The target is an ImmA/IrrE family metallo-endopeptidase from Anaerovibrio: MPMNNTAIRQYVQELIEKHNTCSPFQLAELCGIQLVYAPIKSLQGYYIKSSRIKIIVISTEADDAHLGYICAHELGHALLHDKINMHYLTTKSYFPAGRYEREADVFATELMLAGSMEAGCHYEDFSIYDFMRSNGIPEKVAEALSTYHTNL

The starting design is a 68-residue minibinder: QSPVIYIDDDSFSLPENAARLYRLFGNPAVVAEVLKLILKHDGREDLLEDVEEVVRYIEENGGLDFNQ

The two are predicted to dock like this:
Amino acid sequence: MPMNNTAIRQYVQELIEKHNTCSPFQLAELCGIQLVYAPIKSLQGYYIKSSRIKIIVISTEADDAHLGYICAHELGHALLHDKINMHYLTTKSYFPAGRYEREADVFATELMLAGSMEAGCHYEDFSIYDFMRSNGIPEKVAEALSTYHTNL
Amino acid sequence: QSPVIYIDDDSFSLPENAARLYRLFGNPAVVAEVLKLILKHDGREDLLEDVEEVVRYIEENGGLDFNQ
């Protein structure tokens, strides 16, 4: 079932509160997800699931400034999309539809921004793009999400 | 974009899953690492030597061919 941005933000806030951390790496581990770092060139991250284990693979060739975001994006798939397309997930590799990628990007953005905002940081709308980029959010995601007036 | 990959434990096929992961990662060692992690958690450590054999085959042949 699709989630709007406000619902995803609320979910992220509850997740942080439950585990007392904004770190996507710590959250993945606390949620029982294995982290694997590997020298892959084709994509920066992968989410892999079997019935007994969930794995996030992060490319060691990814830009260090984006590692948190990459982990958070795959964590979004692990937490939000675990049951939505069970038929597709059980029969083949699945490249999620653009809607599901948007949800993972919103999840990752809200998670990365939450750590900064817990320190009491505030900003004007004209600086939200720069605030996103300074938190490791990729250019295209920051462009897409800054136009929707993320509520603080 | 990030692919979501499901590996079915109940009808597990080591060569088929290795081929799926190889097409995505392009690196046999990464394929082996991920498959070994899955097998260890499934309690199937008896298959770990088979993973090494499949990786060796991939390296020697540049991939797997299931359409022959």

At the site, the binder's first strand pairs with a target strand through backbone hydrogen bonds to Tyr47 and Lys49. The binder's helices cover a neighboring hydrophobic patch that includes the target's Ile40, Ile48, Ile53 and Ile55. All structures and effects on binding here are computed, not measured. Each step mutates the parent sequence, meaning the best design so far.

Would V4L hurt the binder's modelled grip on the target?

Prediction: Yes, it would weaken binding. Binder Val4, on the pairing strand, rests against the target's Tyr47, His77, Leu89 and Pro96. With the longer leucine, the binder cannot be placed reliably, so the cause is unclear. The parent sequence stands.

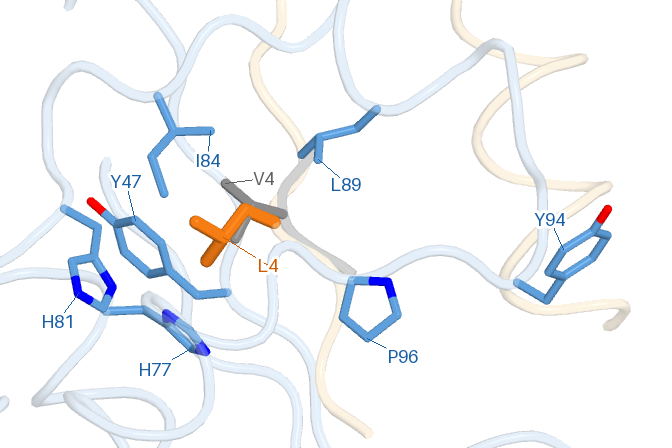
V4L, with the old side chain gray, the new one orange, and target residues including Tyr47, His77 and Leu89 blue. Here and below, any dashes link polar atoms that lie close in one sampled model; the text follows the consensus of the predictions, so the two can differ.

Does D65P leave the predicted affinity intact?

Prediction: No, affinity actually increases. Neither aspartate nor proline at this binder loop position keeps in touch with the target, so contacts do not explain the gain. Proline may stiffen the loop. D65P joins the parent sequence.

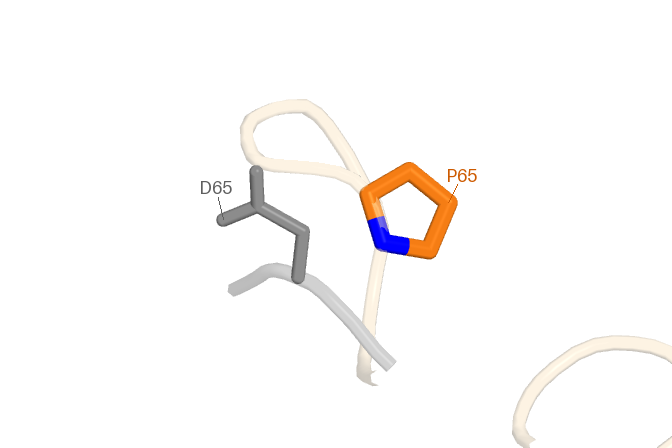
D65P, with the old binder laid onto the new pose and no target residue near enough to draw.

Weaker or stronger: the modelled binder with Q1L?

Prediction: Weaker. Gln1, at the binder's tip, lies against target Glu101, and the leucine variant finds no dependable placement. A greasy side chain may be a poor neighbor for that carboxylate. Gln1 stays.

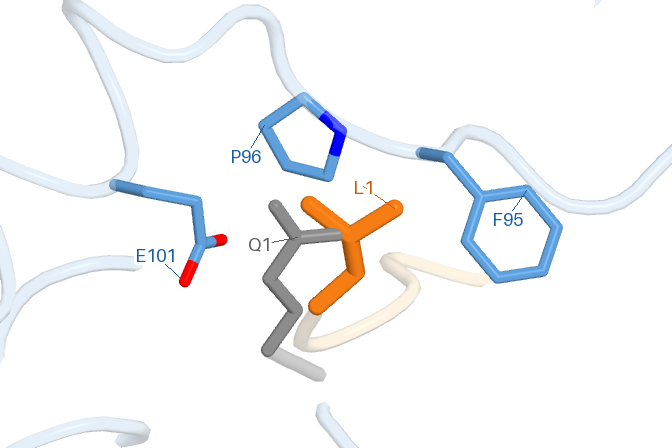
Q1L beside target Phe95, Pro96 and Glu101.

Should we expect better or worse binding after I38M?

Prediction: Worse, apparently. Ile38, in the binder's second helix, leans on target Ile55. Methionine leaves the binding mode uncertain; perhaps its long, flexible chain fits less well than a compact, branched one. The mutation is dropped.

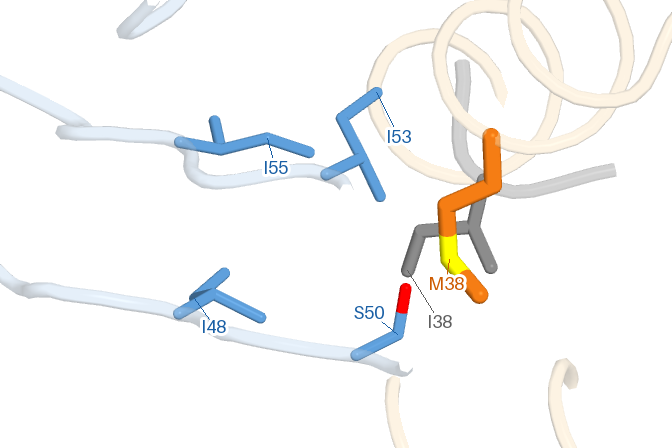
I38M near target Ile48, Ser50, Ile53 and Ile55.

True or false: Y6R/R20W would boost the computed affinity.

Prediction: False; affinity falls sharply. Tyr6, on the binder's strand, lies against the target's Lys49, Ser50, Met86, Leu89 and Thr90, while Arg20, in its first helix, only grazes target Lys92 and Ser93. The variant has no trustworthy pose and is discarded. Losing the well-packed ring is a plausible cause, but this step cannot separate the mutations.

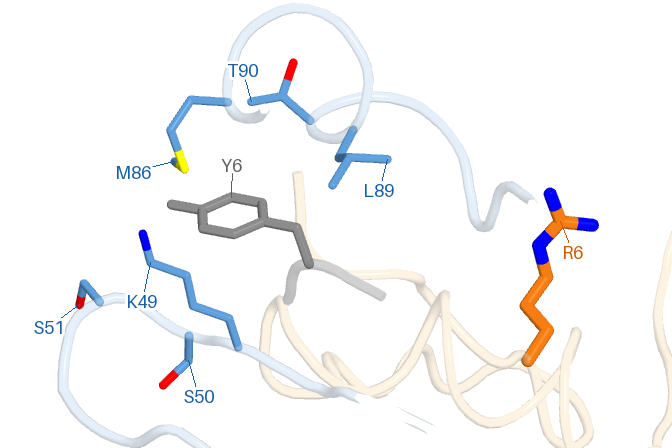
Y6R, with the variant laid onto the earlier design's pose, near target Lys49, Met86 and Leu89.

Suppose we could order V4L on the parent sequence that now carries D65P. Should it bind better or worse than that parent?

Prediction: Better; binding improves. Binder Val4 touches the target's Tyr47, His77 and Leu89. Leucine keeps the first two, reaches target Tyr94 and Pro96, and adds a backbone hydrogen bond with Tyr94, although binder Pro3 loses its backbone bond to target Tyr47. The extra reach may help, yet the same mutation lost earlier, and the contacts do not show why the background should matter. V4L is carried forward.

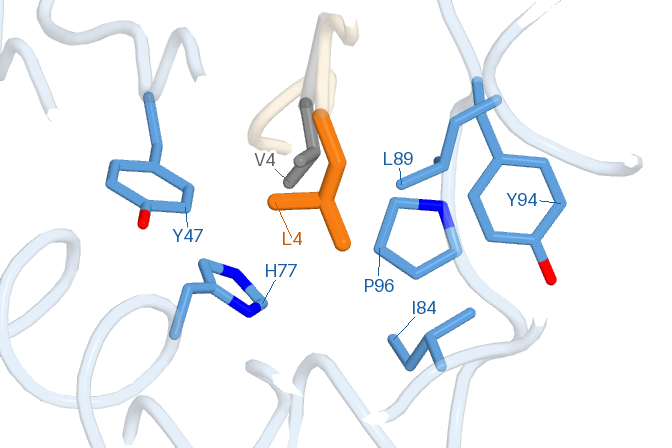
V4L among target Tyr47, His77, Tyr94 and Pro96.

Would Y6D/D42E loosen the binder's predicted hold?

Prediction: Yes, severely. Aspartate removes the binder ring that covers target Met86 and Leu89, while glutamate lengthens Asp42, a residue of the binder's second helix that hydrogen-bonds to target Ser50. No reliable complex emerges to apportion the blame, and neither mutation is kept.

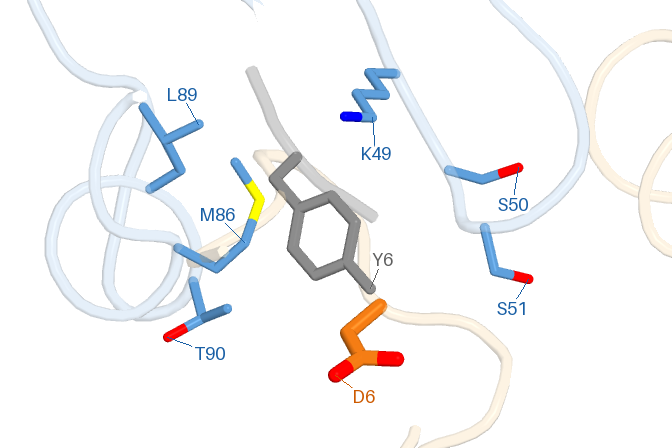
Y6D, with the variant laid onto the earlier design's pose, near target Lys49, Ser50, Met86 and Leu89.

Does N27D/V30A leave the computed affinity unchanged?

Prediction: No, affinity rises. Asn27, in a binder loop, hydrogen-bonds to the backbone of target Pro39; aspartate, lacking the amide donor, simply rests against that proline. In the binder's second helix, Val30 contacts target Ala38 and Ile40, whereas alanine just brushes Ala38. Binder Glu33 now meets target Val36, so the helix may settle differently. Both mutations are kept, with neither earning the credit alone.

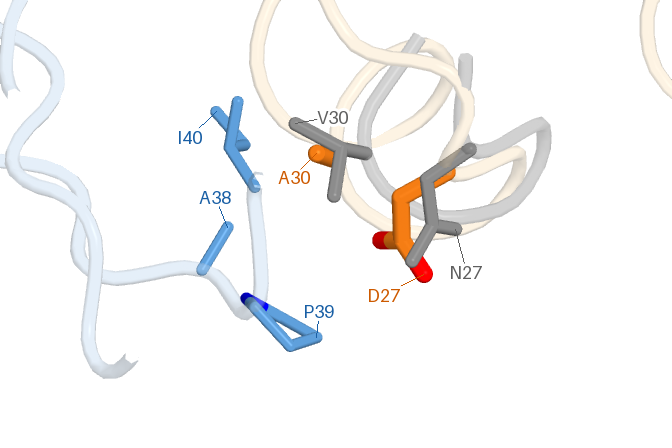
N27D/V30A beside target Ala38, Pro39 and Ile40.

Is modelled binding weaker or stronger with L4A?

Prediction: Much weaker. Binder Leu4 contacts the target's Tyr47, His77, Leu89 and Pro96 and shares a backbone bond with Tyr94. Alanine retains only Tyr47. Elsewhere, binder Pro3 and Asp42 lose contacts, though binder Phe25 gains target Val57. A methyl group seems too small to fill this pocket, and Leu4 remains.

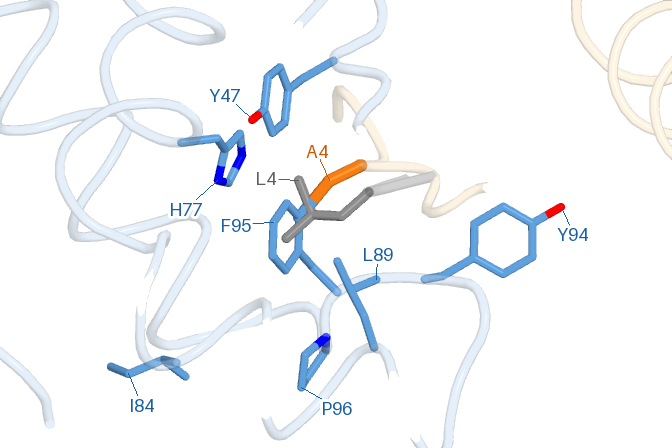
L4A among target Tyr47, His77, Leu89, Tyr94 and Pro96.

Would the binder be expected to bind better or worse after R20N?

Prediction: Worse. Binder Arg20 skims target Leu89, and asparagine skims Thr91 instead, which explains little. Farther off, binder Asp42 loses hydrogen bonds to target Ser50 and Arg52, while binder Ile7 and Asp9 gain contacts. That exchange may be unfavorable. Arg20 stays.

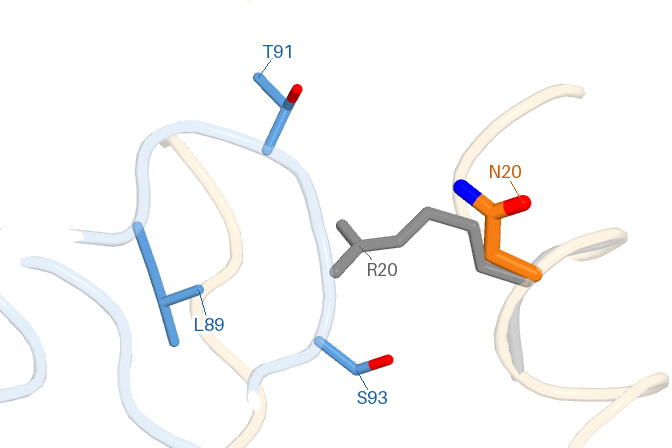
R20N near target Leu89, Thr91 and Ser93.

True or false: Y6E would raise the predicted affinity.

Prediction: False; affinity drops steeply. Glutamate keeps target Lys49 but gives up the tyrosine's contacts with target Ser50, Met86, Leu89 and Thr90. New hydrogen bonds from binder Arg20 to target Lys92 and Ser93 do not compensate. A negative charge beside lysine appears to be no substitute for broad packing, and the mutation is rejected.

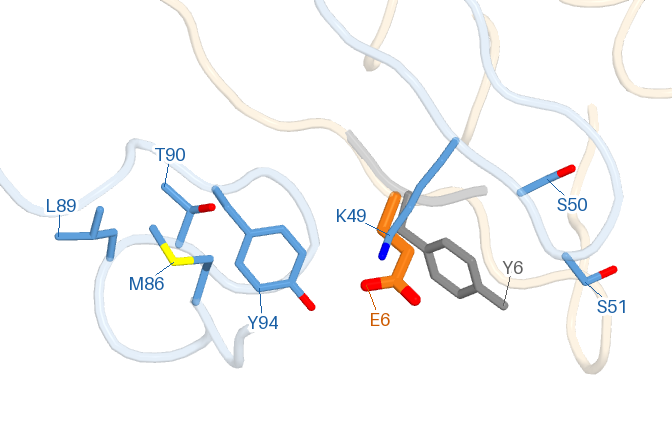
Y6E beside target Lys49, Met86, Leu89 and Thr90.

If we ordered Y6Q, should we expect better or worse binding than from the parent sequence?

Prediction: Far worse. Binder Tyr6 spans the surface from target Lys49 to Met86 and Leu89, and with glutamine no convincing pose is found. Since glutamine is neutral, the missing ring, more than added charge, is the likely thread through the losses at this position. Tyr6 is retained.

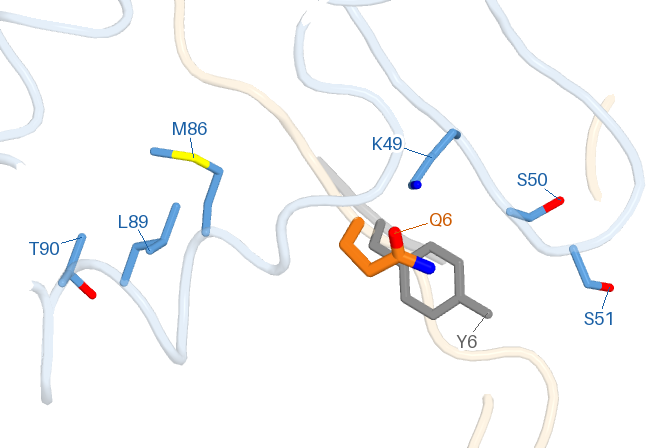
Y6Q beside target Lys49, Ser50, Met86 and Leu89.

Would P3T hurt the binder's computed grip?

Prediction: No, it would improve it. Pro3, just before the binder's strand, sits against the target's Leu43, Tyr46 and Phe95. Threonine lies against target Gly45, Tyr46 and Glu74 and makes hydrogen bonds to His73, Glu74, His77 and Glu101. Its backbone also bonds to target Glu101 and restores the pairing with Tyr47, while binder Ser2 switches from target Glu74 to Glu101. A small hydroxyl group seems well suited to this polar cluster. P3T enters the parent sequence.

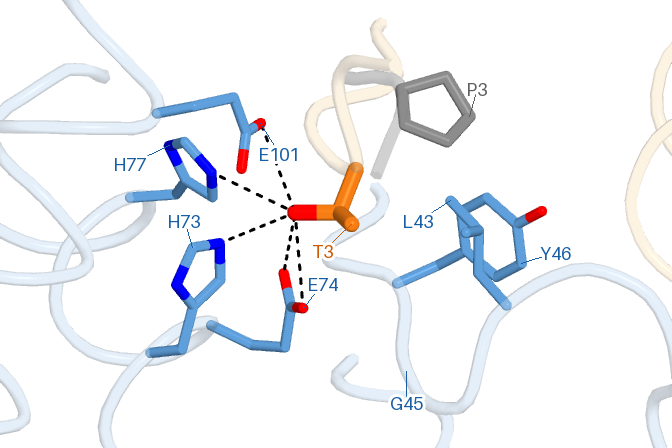
P3T among target Tyr46, His73, Glu74, His77 and Glu101.

Does D42E alone preserve the modelled affinity?

Prediction: No, affinity drops. Binder Asp42 hydrogen-bonds to the target's Ser50, Ser51 and Arg52 backbone. Glutamate keeps those partners and even adds packing, so the contacts do not account for the loss. Ordering a longer side chain may carry a cost. Asp42 stays.

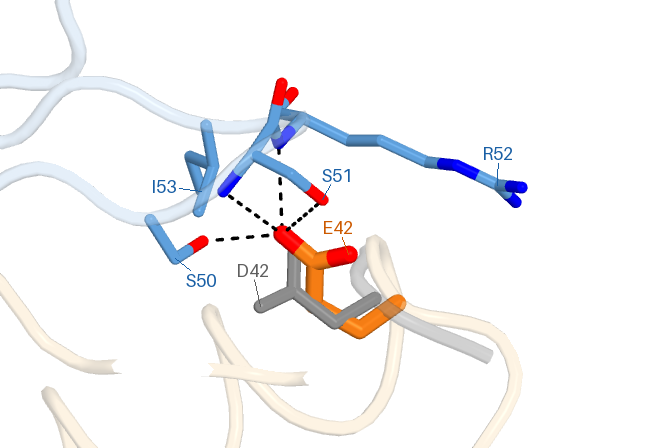
D42E beside target Ser50, Ser51, Arg52 and Ile53.

Weaker or stronger: predicted binding with I38V?

Prediction: Neither. Binder Ile38 now makes only glancing contact with the target's Ile48, Ser50, Ile53 and Ile55. Valine brushes all but Ile48, which binder Val34 picks up. A shorter branched residue seems tolerable where methionine was not, but the parent sequence is unchanged.

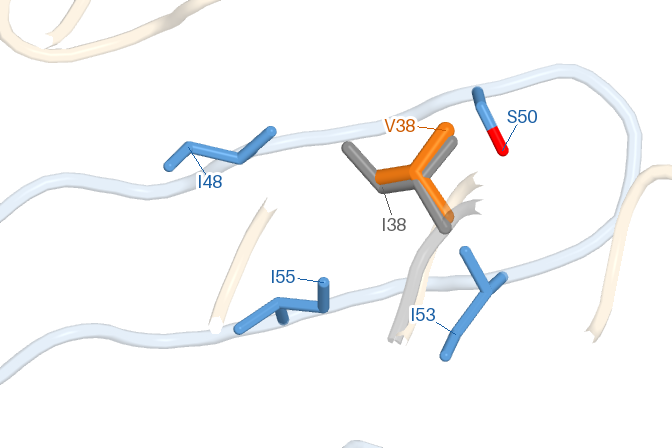
I38V near target Ile48, Ser50, Ile53 and Ile55.

Would computed binding be better or worse after T3V?

Prediction: Worse. Valine resembles threonine in shape but has a methyl in place of the hydroxyl. It keeps the backbone bond with target Tyr47, loses threonine's bonds to His73, Glu74, His77 and Glu101, and lies against target Leu43, Tyr46, Ser93 and Phe95. Binder Ser2 picks up target Glu74 and His77 without making up the difference. This points to the hydroxyl as threonine's advantage, and Thr3 is kept.

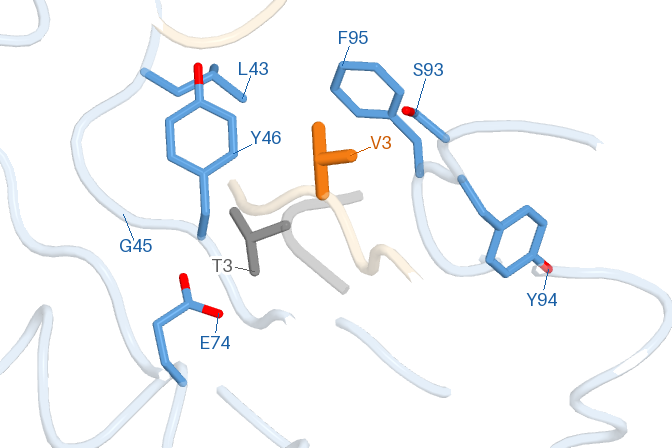
T3V among target Leu43, Tyr46, Glu74 and Phe95.

The best design carries P3T/V4L/N27D/V30A/D65P and is predicted to bind far better than the start: QSTLIYIDDDSFSLPENAARLYRLFGDPAAVAEVLKLILKHDGREDLLEDVEEVVRYIEENGGLPFNQ

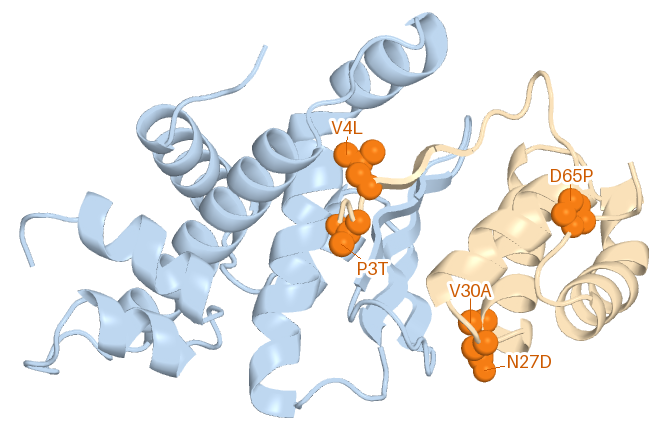
The final complex, with the target pale blue, the binder pale orange and the side chains that differ from the start as orange spheres.

What, then, does this target want? The predictions favor a binder strand whose backbone, at Thr3, Ile5 and Ile7, pairs with target Tyr47 and Lys49. Along it, they favor a hydroxyl at position 3 for the target's histidines and glutamates, a sizeable hydrophobic residue at 4 (leucine, once Pro65 is present), and tyrosine at 6 against target Met86. Binder Phe25 and Leu37 cover the hydrophobic patch, though neither is varied here, and the short Asp42 suits the target's serine loop. Asp27 and Ala30 are favored as a pair.

The largest predicted losses come with alanine at binder position 4 or a charged or amide side chain in place of Tyr6. The predictions also argue against leucine at 1, valine at 3, asparagine at 20, methionine at 38 and glutamate at 42.